# Shaping a minibinder for a copper(I)-binding protein

The target is a copper(I)-binding protein from Burkholderiaceae, or possibly one domain of it. Its site lies mostly on β-strands and mixes hydrophobic and polar side chains.

Target sequence: MRFISLLIGAVSFLSVCAHAQTIPAVTLPFETHAAYFSREVTSPTILDPQVFVHDKNARAERHWQGIEHVAGVRNAQVDDASATDLYTARGTPLGMTAGQWFTAGGIVILKPRADGREDVTVQLHGLKPGGKFSLFENHFDQQPTGFTPVDGKGSGNSFVADSNGFASVSMITPVRMNHANAVLVVYHSDNETHGSERGAIGETAHHQLIARVPDLQTN

Starting binder, 69 residues: MSEFRRKMRKFVREHPSVKRFFKENYDEKEEFAKPFALVFGGQVGIPESEMEEVFEEFEEFVLSDEIFD

Backbone model:
């Protein structure tokens, strides 16, 4: 509804302001990106498109999400033994086991502000102790899917997990999220963050956790 | 005190950002108690079969203000 088209502007303005102040917070559980991805591609098993295990029979190929990997590795699966070491698409150590990678989790709290921005708080467990991470927002209404830093500028969207593999991080996103969006946790296997960019997906940057914003919780 | 309650106190001691969140959102603490119980359970490795009891006890831990002790 436009201010200008219909009503006495002062009354309409006051109604809009009061309306904005009543938007409730949303709390969402993270799921593994592997579970999310496997459901999206209707895989019969839960596989991770961006982390790998040794497989002496695996050939080099470009496959899931267009990621090219070296010979001797294949995509990790949730059914791989928990102690199995993980690798990047280049065959270098990821620095985590399958059990560590697939049992991470947490929540995200989205708390709208009256000015159209949103407070984003994540509480994460099961992360690599001392590991470097960044928060991104998916834009599923873009083709290809867009990715922007949750803090908008990419100057404050990174964090380090503590010695217990826990993280509690808050930042402000410039536009309130809706069902076209998700919150994405990116692990940096080279210990380098890249601000507004995720990095080389599958090589140095890996999507670990995702929380898609559902229709029923976004207004 | 229960073993869960002892672990909840340890969790908050080890992660002071949790206590800070509840202080900053005190008026809404009831809304966040169960989501944070899920985070607590994941951090300490509580089996899914015990999580219903954990949800209830963590909620009491928050609503009684013991989380701030």
């Amino acid at each position: 509804m436009r201010f200008i088209s219909l009503l006495i502007g002062a009354v309409s303005f006051l109604s809009v302001c009061a309306h904005a102040q009543t938007i409730p917070a949303v709390t969402l559980p993270f799921e593994t990106h592997a579970a999310y991805f496997s459901r999206e591609v209707t895989s019969p098993t839960i596989l991770d498109p961006q982390v790998f295990v040794h497989d002496k029979n695996a050939r080099a190929e470009r496959h899931w999400q267009g990621i090219e990997h070296v010979a001797g590795v294949r995509n990790a699966q949730v059914d791989d033994a928990s102690a199995t070491d993980l690798y990047t698409a280049r065959g270098t150590p990821l620095g985590m086991t399958a059990g560590q990678w697939f049992t991470a989790g947490g929540i995200v709290i989205l708390k709208p502000r009256a000015d159209g921005r949103e407070d984003v708080t994540v509480q994460l467990h099961g992360l690599k102790p001392g590991g470097k991470f960044s928060l991104f927002e998916n834009h599923f209404d873009q083709q290809p899917t867009g990715f922007t830093p949750v803090d908008g500028k990419g100057s404050g969207n990174s964090f380090v997990a503590d010695s217990n593999g826990f993280a509690s991080v808050s930042m402000i996103t410039p536009v309130r999220m809706n069902h076209a969006n998700a919150v994405l946790v990116v692990y940096h296997s080279d210990n380098e963050t890249h601000g507004s960019e995720r990095g080389a997906i599958g090589e140095t940057a890996h999507h670990q956790l995702i929380a898609r914003v559902p229709d029923l919780q976004t207004n | 005190m229960s073993e869960f309650r002892r672990k909840m106190r340890k969790f908050v001691r080890e992660h002071p950002s949790v206590k800070r969140f509840f202080k900053e959102n005190y008026d809404e603490k009831e809304e966040f108690a169960k989501p944070f119980a899920l985070v607590f359970g994941g951090q300490v490795g509580i089996p899914e079969s015990e999580m219903e009891e954990v949800f209830e006890e963590f909620e009491e831990f928050v609503l009684s203000d013991e989380i701030f002790d």

The binder's helices initially cover target residues I107, I109 and F166, with polar links to the target's K111, D162, N164 and S168. All structures and binding effects here are inferred by computation, not observed. Each variant is made from the best design so far, called the template.

## 1. Positions 15, 21 and 31

Is there any binding penalty from H to W at position 15, F to M at 21 and E to L at 31?

Result: Yes, a large predicted penalty, with no reliable placement of the binder. Losing histidine's hydrogen bond to target D162 may contribute, but the mutations' effects cannot be separated.

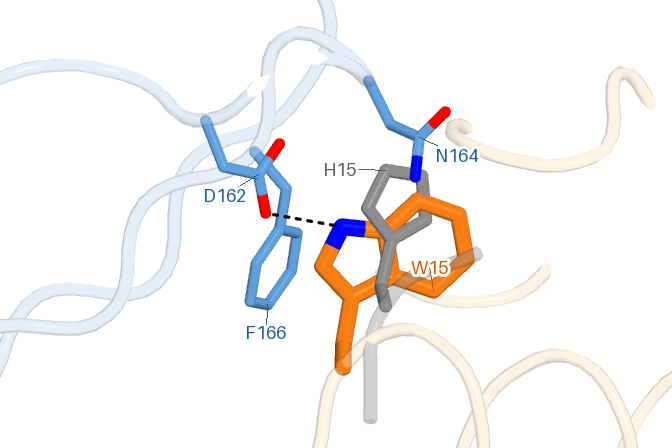
H to W at position 15 near target D162, N164 and F166, with the old side chain gray, the new orange and target residues blue. In every panel, a dashed line is a polar contact in that particular model; the text follows the consensus of the predictions, so the two can differ.

## 2. Position 17

Does S to N at position 17 strengthen binding?

Result: Yes, predicted binding strengthens, and this becomes the template. Serine hydrogen-bonds to target S168; asparagine rests against that residue and bonds to its backbone. The longer amide probably reaches the strand more comfortably.

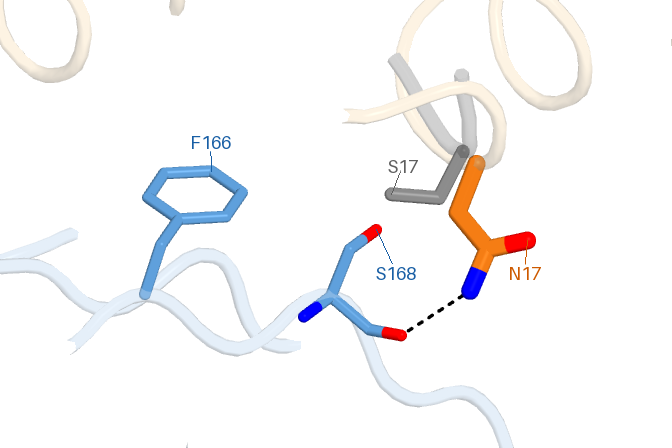
S to N at position 17, beside target F166 and S168.

## 3. Position 21

Does F to W at position 21 make a worse binder than the template?

Result: Yes, far worse in prediction. Phenylalanine lies against target I109 and T121, whereas tryptophan yields no trustworthy bound structure. Its larger ring may fit poorly.

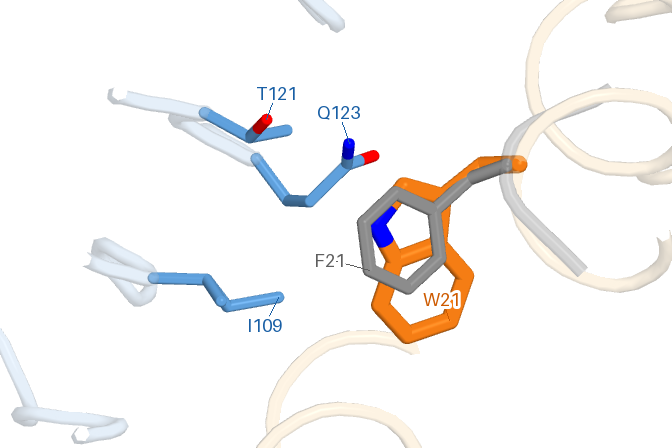
F to W at position 21, overlaid on the template's pose near target I109, T121 and Q123.

## 4. Positions 32, 39 and 42

Do F to Y at position 32, V to N at 39 and G to H at 42 give a stronger binder?

Result: No, it is predicted to be much weaker, and its placement is uncertain. Valine sits against target I107, Q123 and F166, a largely hydrophobic spot that may disfavor asparagine, though any of the mutations could be responsible.

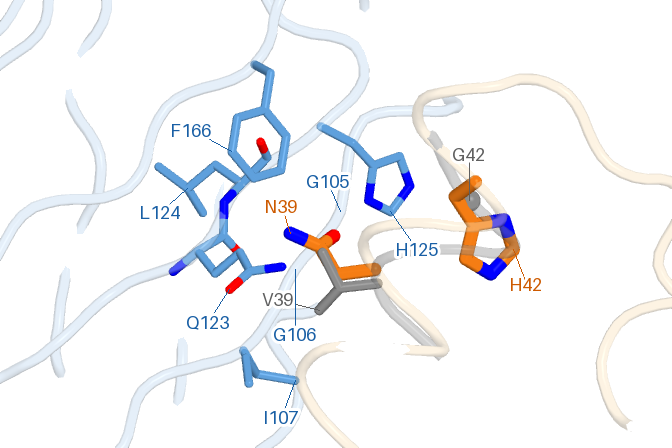
V to N at position 39 and G to H at 42, near target I107, Q123, H125 and F166.

## 5. Position 20

How would you rate R to N at position 20?

Result: Beneficial, the prediction says, and it joins the template. Neither side chain keeps a steady hold on the target, so contacts do not explain the gain.

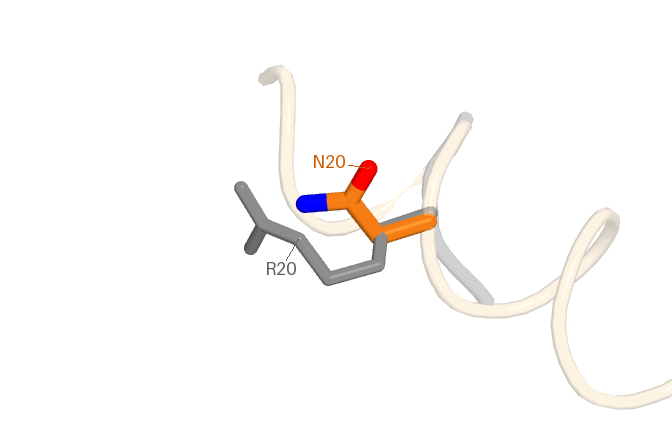
R to N at position 20, with no target residue close enough to draw.

## 6. Positions 13, 21 and 48

Is there a cost to R to E at position 13, F to W at 21 and E to K at 48?

Result: Yes, a heavy computed cost. Tryptophan still meets target I109 and T121 and adds a hydrogen bond to the latter. Positions 13 and 48 reverse charge but lack lasting target contacts before or after. The contacts leave the loss unexplained.

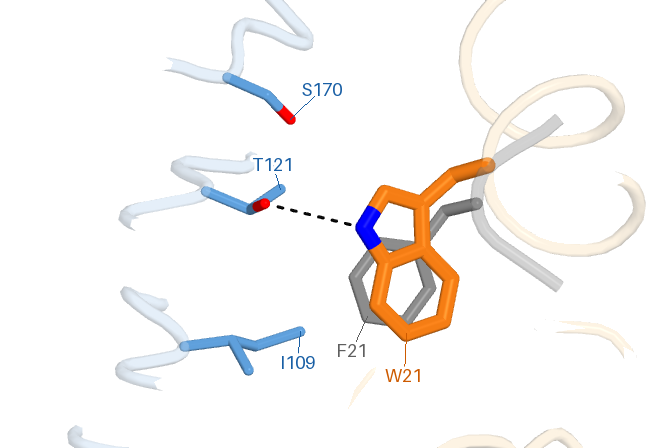
F to W at position 21, beside target I109, T121 and S170.

## 7. Position 21

On the current template, does F to W at position 21 alone strengthen binding?

Result: No, modelled binding gets far weaker, despite retained packing on target I109 and T121 and a new hydrogen bond to T121. Tryptophan does harm without the charge reversals, so an extra bond need not mean a better fit.

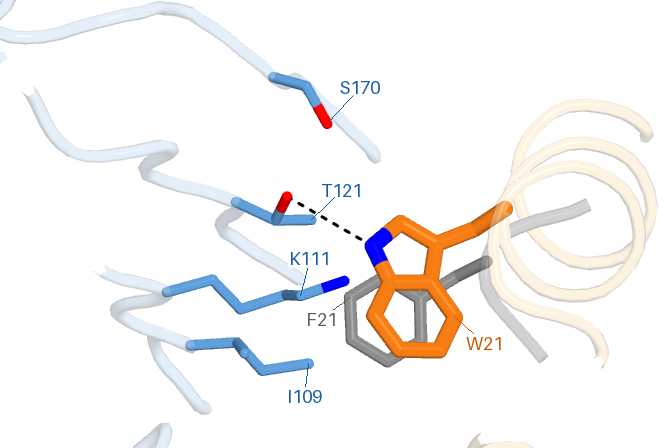
F to W at position 21, with target I109, K111, T121 and S170.

## 8. Positions 32, 33 and 43

Is binding worse with F to Y at position 32, A to I at 33 and Q to H at 43?

Result: No, it is predicted to be better, and all three carry forward. Tyrosine preserves ring contact with target I109, while position 33 stays off the interface. Histidine lies against target N164 and F166, giving up glutamine's contact with H125 and its bond to the N164 backbone. No single mutation can claim the gain.

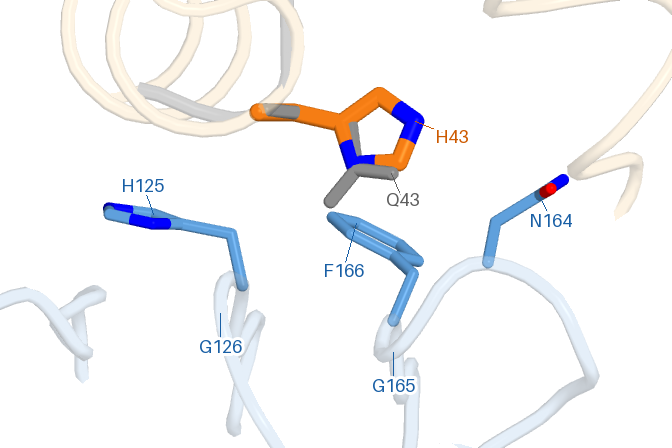
Q to H at position 43, near target H125, N164 and F166.

## 9. Positions 15, 17 and 25

Do H to R at position 15, N to M at 17 and N to D at 25 make a stronger binder?

Result: No, a far weaker one is expected, with no dependable docking. The template's residues hydrogen-bond to target D162, S168 and K111, respectively. Methionine's side chain cannot replace asparagine's bond, and charges that seem complementary to D162 and K111 do not rescue the combination.

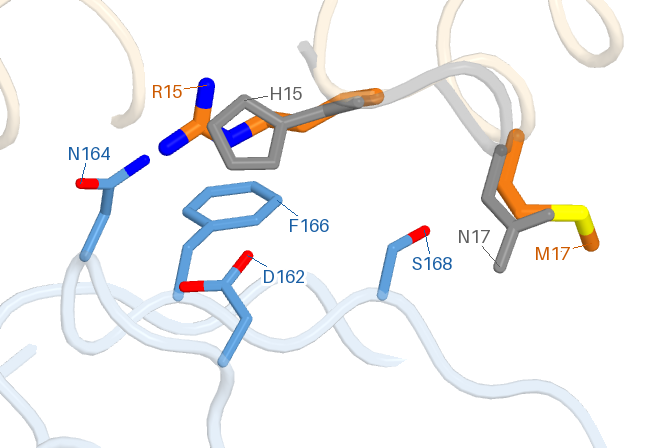
H to R at position 15 and N to M at 17, overlaid on the template's pose near target D162, F166 and S168.

## 10. Position 17

How does N to S at position 17 rate?

Result: Harmful in prediction, so asparagine stays. Serine still bonds to target S168, but the backbone bond disappears, supporting the idea that this particular link matters.

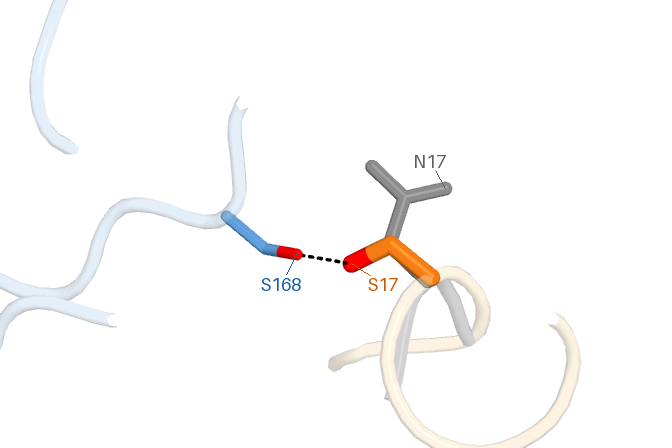
N to S at position 17, beside target S168.

## 11. Positions 11, 21 and 32

Any penalty from F to Y at positions 11 and 21, with Y to F at 32?

Result: Yes, a severe computed penalty, and the binding arrangement is unresolved. Binder F11 touches target F166, while F21 and Y32 share target I109. The added hydroxyls may be costly to bury, though this variant does not isolate them.

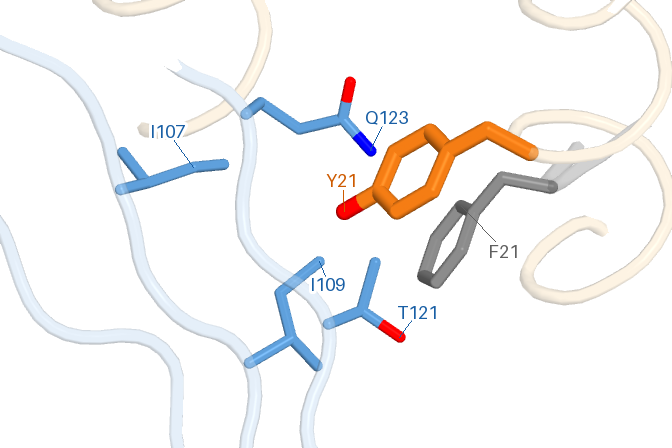
F to Y at position 21, overlaid on the template's pose near target I107, I109, T121 and Q123.

## 12. Positions 29, 31 and 38

Do K to R at position 29, E to Q at 31 and L to D at 38 strengthen binding?

Result: Yes, modelled binding improves, and the template takes all three. Glutamine now grazes target A25, while positions 29 and 38 still make no steady contact. Binder H43 gains packing against target H125, suggesting an indirect adjustment of their shared helix.

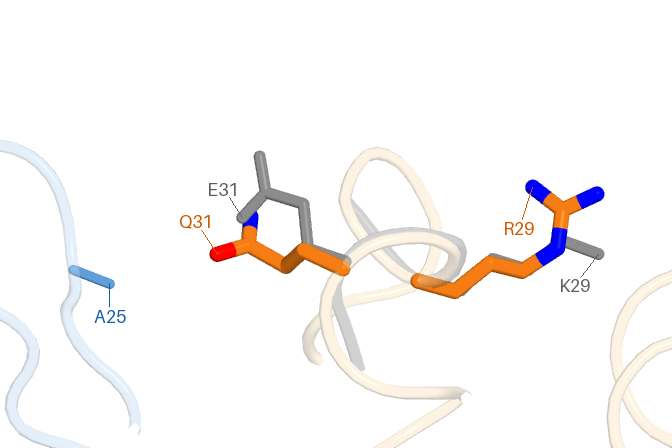
E to Q at position 31 and K to R at 29, with target A25.

## 13. Position 39

Is the variant with V to F at position 39 worse than the template?

Result: Yes, predicted binding is much worse, and no credible complex emerges. Valine nestles among target I107, Q123 and F166, where a phenyl ring probably lacks room.

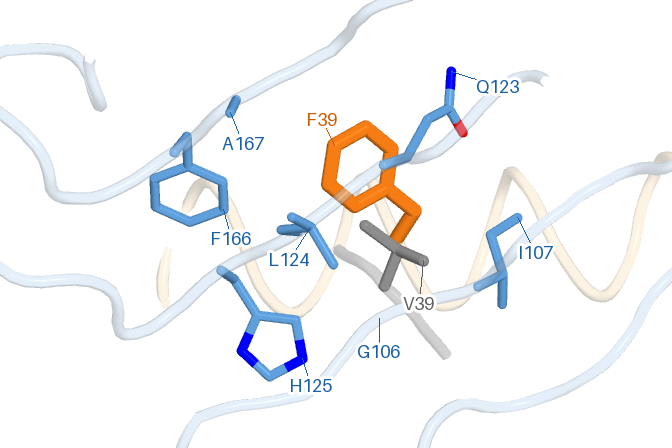
V to F at position 39, among target I107, Q123, H125 and F166.

## 14. Positions 15, 25 and 32

Is the binder stronger with H to W at position 15, N to Y at 25 and Y to E at 32?

Result: No, it is computed to be far weaker and cannot be placed reliably. The mutations may disrupt hydrogen bonds to target D162 and K111, and glutamate seems a poor substitute for a ring against hydrophobic target I109.

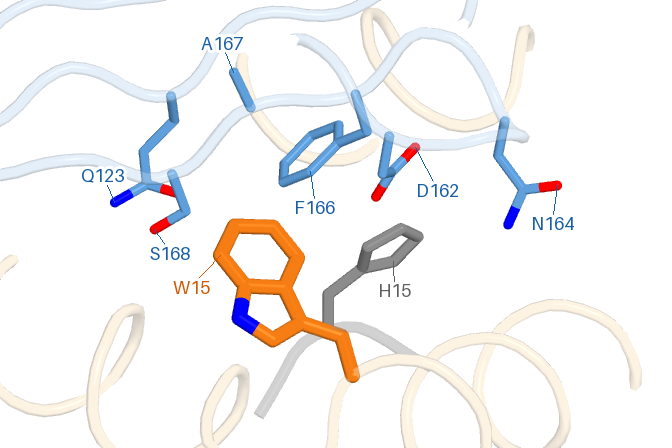
H to W at position 15, overlaid on the template's pose near target D162, N164 and F166.

## 15. Positions 11, 35 and 42

How would you judge F to Y at position 11, P to D at 35 and G to N at 42?

Result: Very harmful, by prediction. Tyrosine keeps contact with target F166, and asparagine packs against target H125, which glycine only brushes. Aspartate retains proline's contact with target T27 but loses I107.

Elsewhere, binder V18 leaves target F166, and binder E14 loses a hydrogen bond to target N164. Binder N17 trades its backbone bond for other contacts with target S168, while binder H15 gains packing on target D162. The interface appears to shift at the expense of hydrophobic contact.

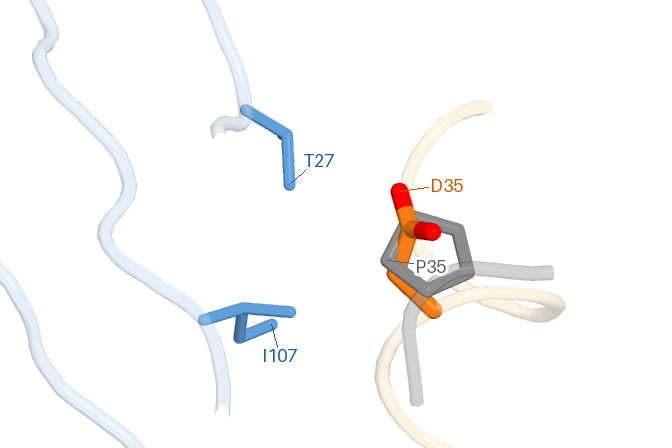
P to D at position 35, beside target T27 and I107.

## 16. Positions 25, 32 and 39

Do N to Y at position 25, Y to R at 32 and V to I at 39 carry a penalty?

Result: Yes, a large one is predicted, with no settled pose. Possible causes include losing the bond to target K111, putting charge against target I109, and crowding valine's space beside target I107 and F166.

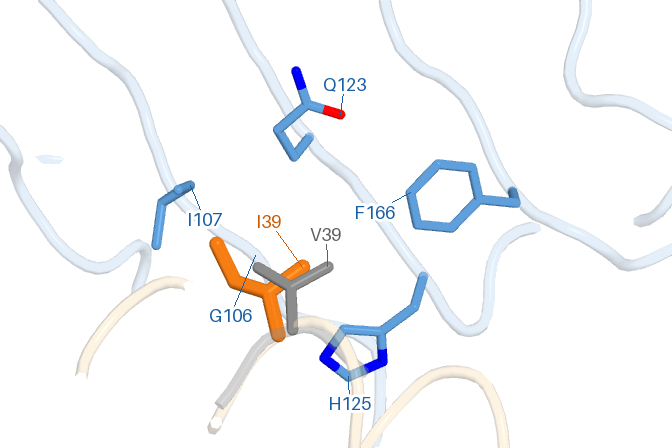
V to I at position 39, overlaid on the template's pose near target I107, Q123 and F166.

## 17. Position 41

Does G to A at position 41 strengthen binding?

Result: No, predicted binding stays about the same, and the template is unchanged. Neither residue steadily engages the target. Binder H43 loses contact with target H125, suggesting that this contact alone is not decisive.

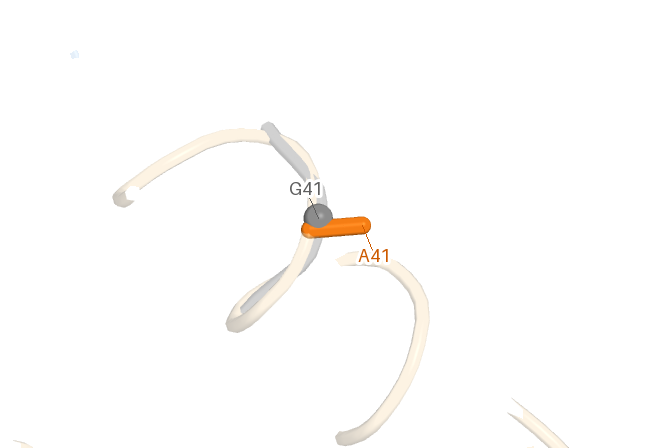
G to A at position 41, with no target residue near enough to draw.

## What this target wants

The best design is variant 12, predicted to bind far better than the start, with a confidently modelled interface.

Final sequence: MSEFRRKMRKFVREHPNVKNFFKENYDEREQYIKPFADVFGGHVGIPESEMEEVFEEFEEFVLSDEIFD

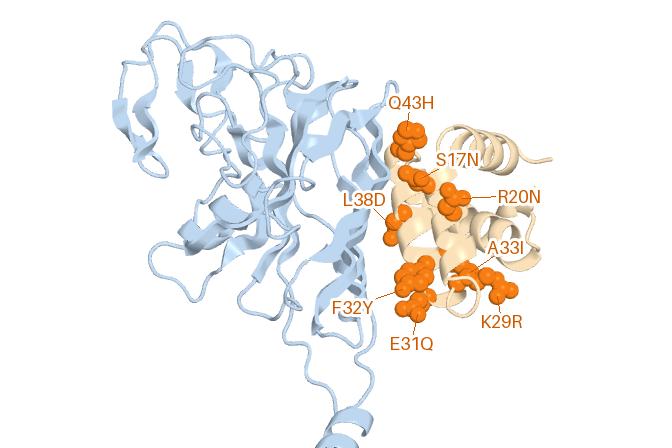
The final complex, with the target pale blue, the binder pale orange and side chains that differ from the start as orange spheres.

The predictions favor closely fitted hydrophobic cover for the target's strands. Binder F11 and V18 meet target F166; F21, Y32 and F36 surround target I109; and P35, F36 and V39 cover target I107. Position 21 prefers phenylalanine, position 39 compact valine, and position 32 appears to suit an aromatic ring.

Around this patch, they favor polar side chains: binder E14, H15, N17 and N25 hydrogen-bond to target N164, D162, the S168 backbone and K111, respectively. Of these, only N17 is tested alone. Binder N20 helps without steady contact, while R29, Q31, Y32, I33, D38 and H43 are supported only in combinations.

The predictions argue against extra bulk, especially tryptophan at 21 and phenylalanine at 39. More tentatively, they disfavor charge at 32 or 35, a polar residue at 39, and replacing the hydrogen-bonding residues at 15 and 25.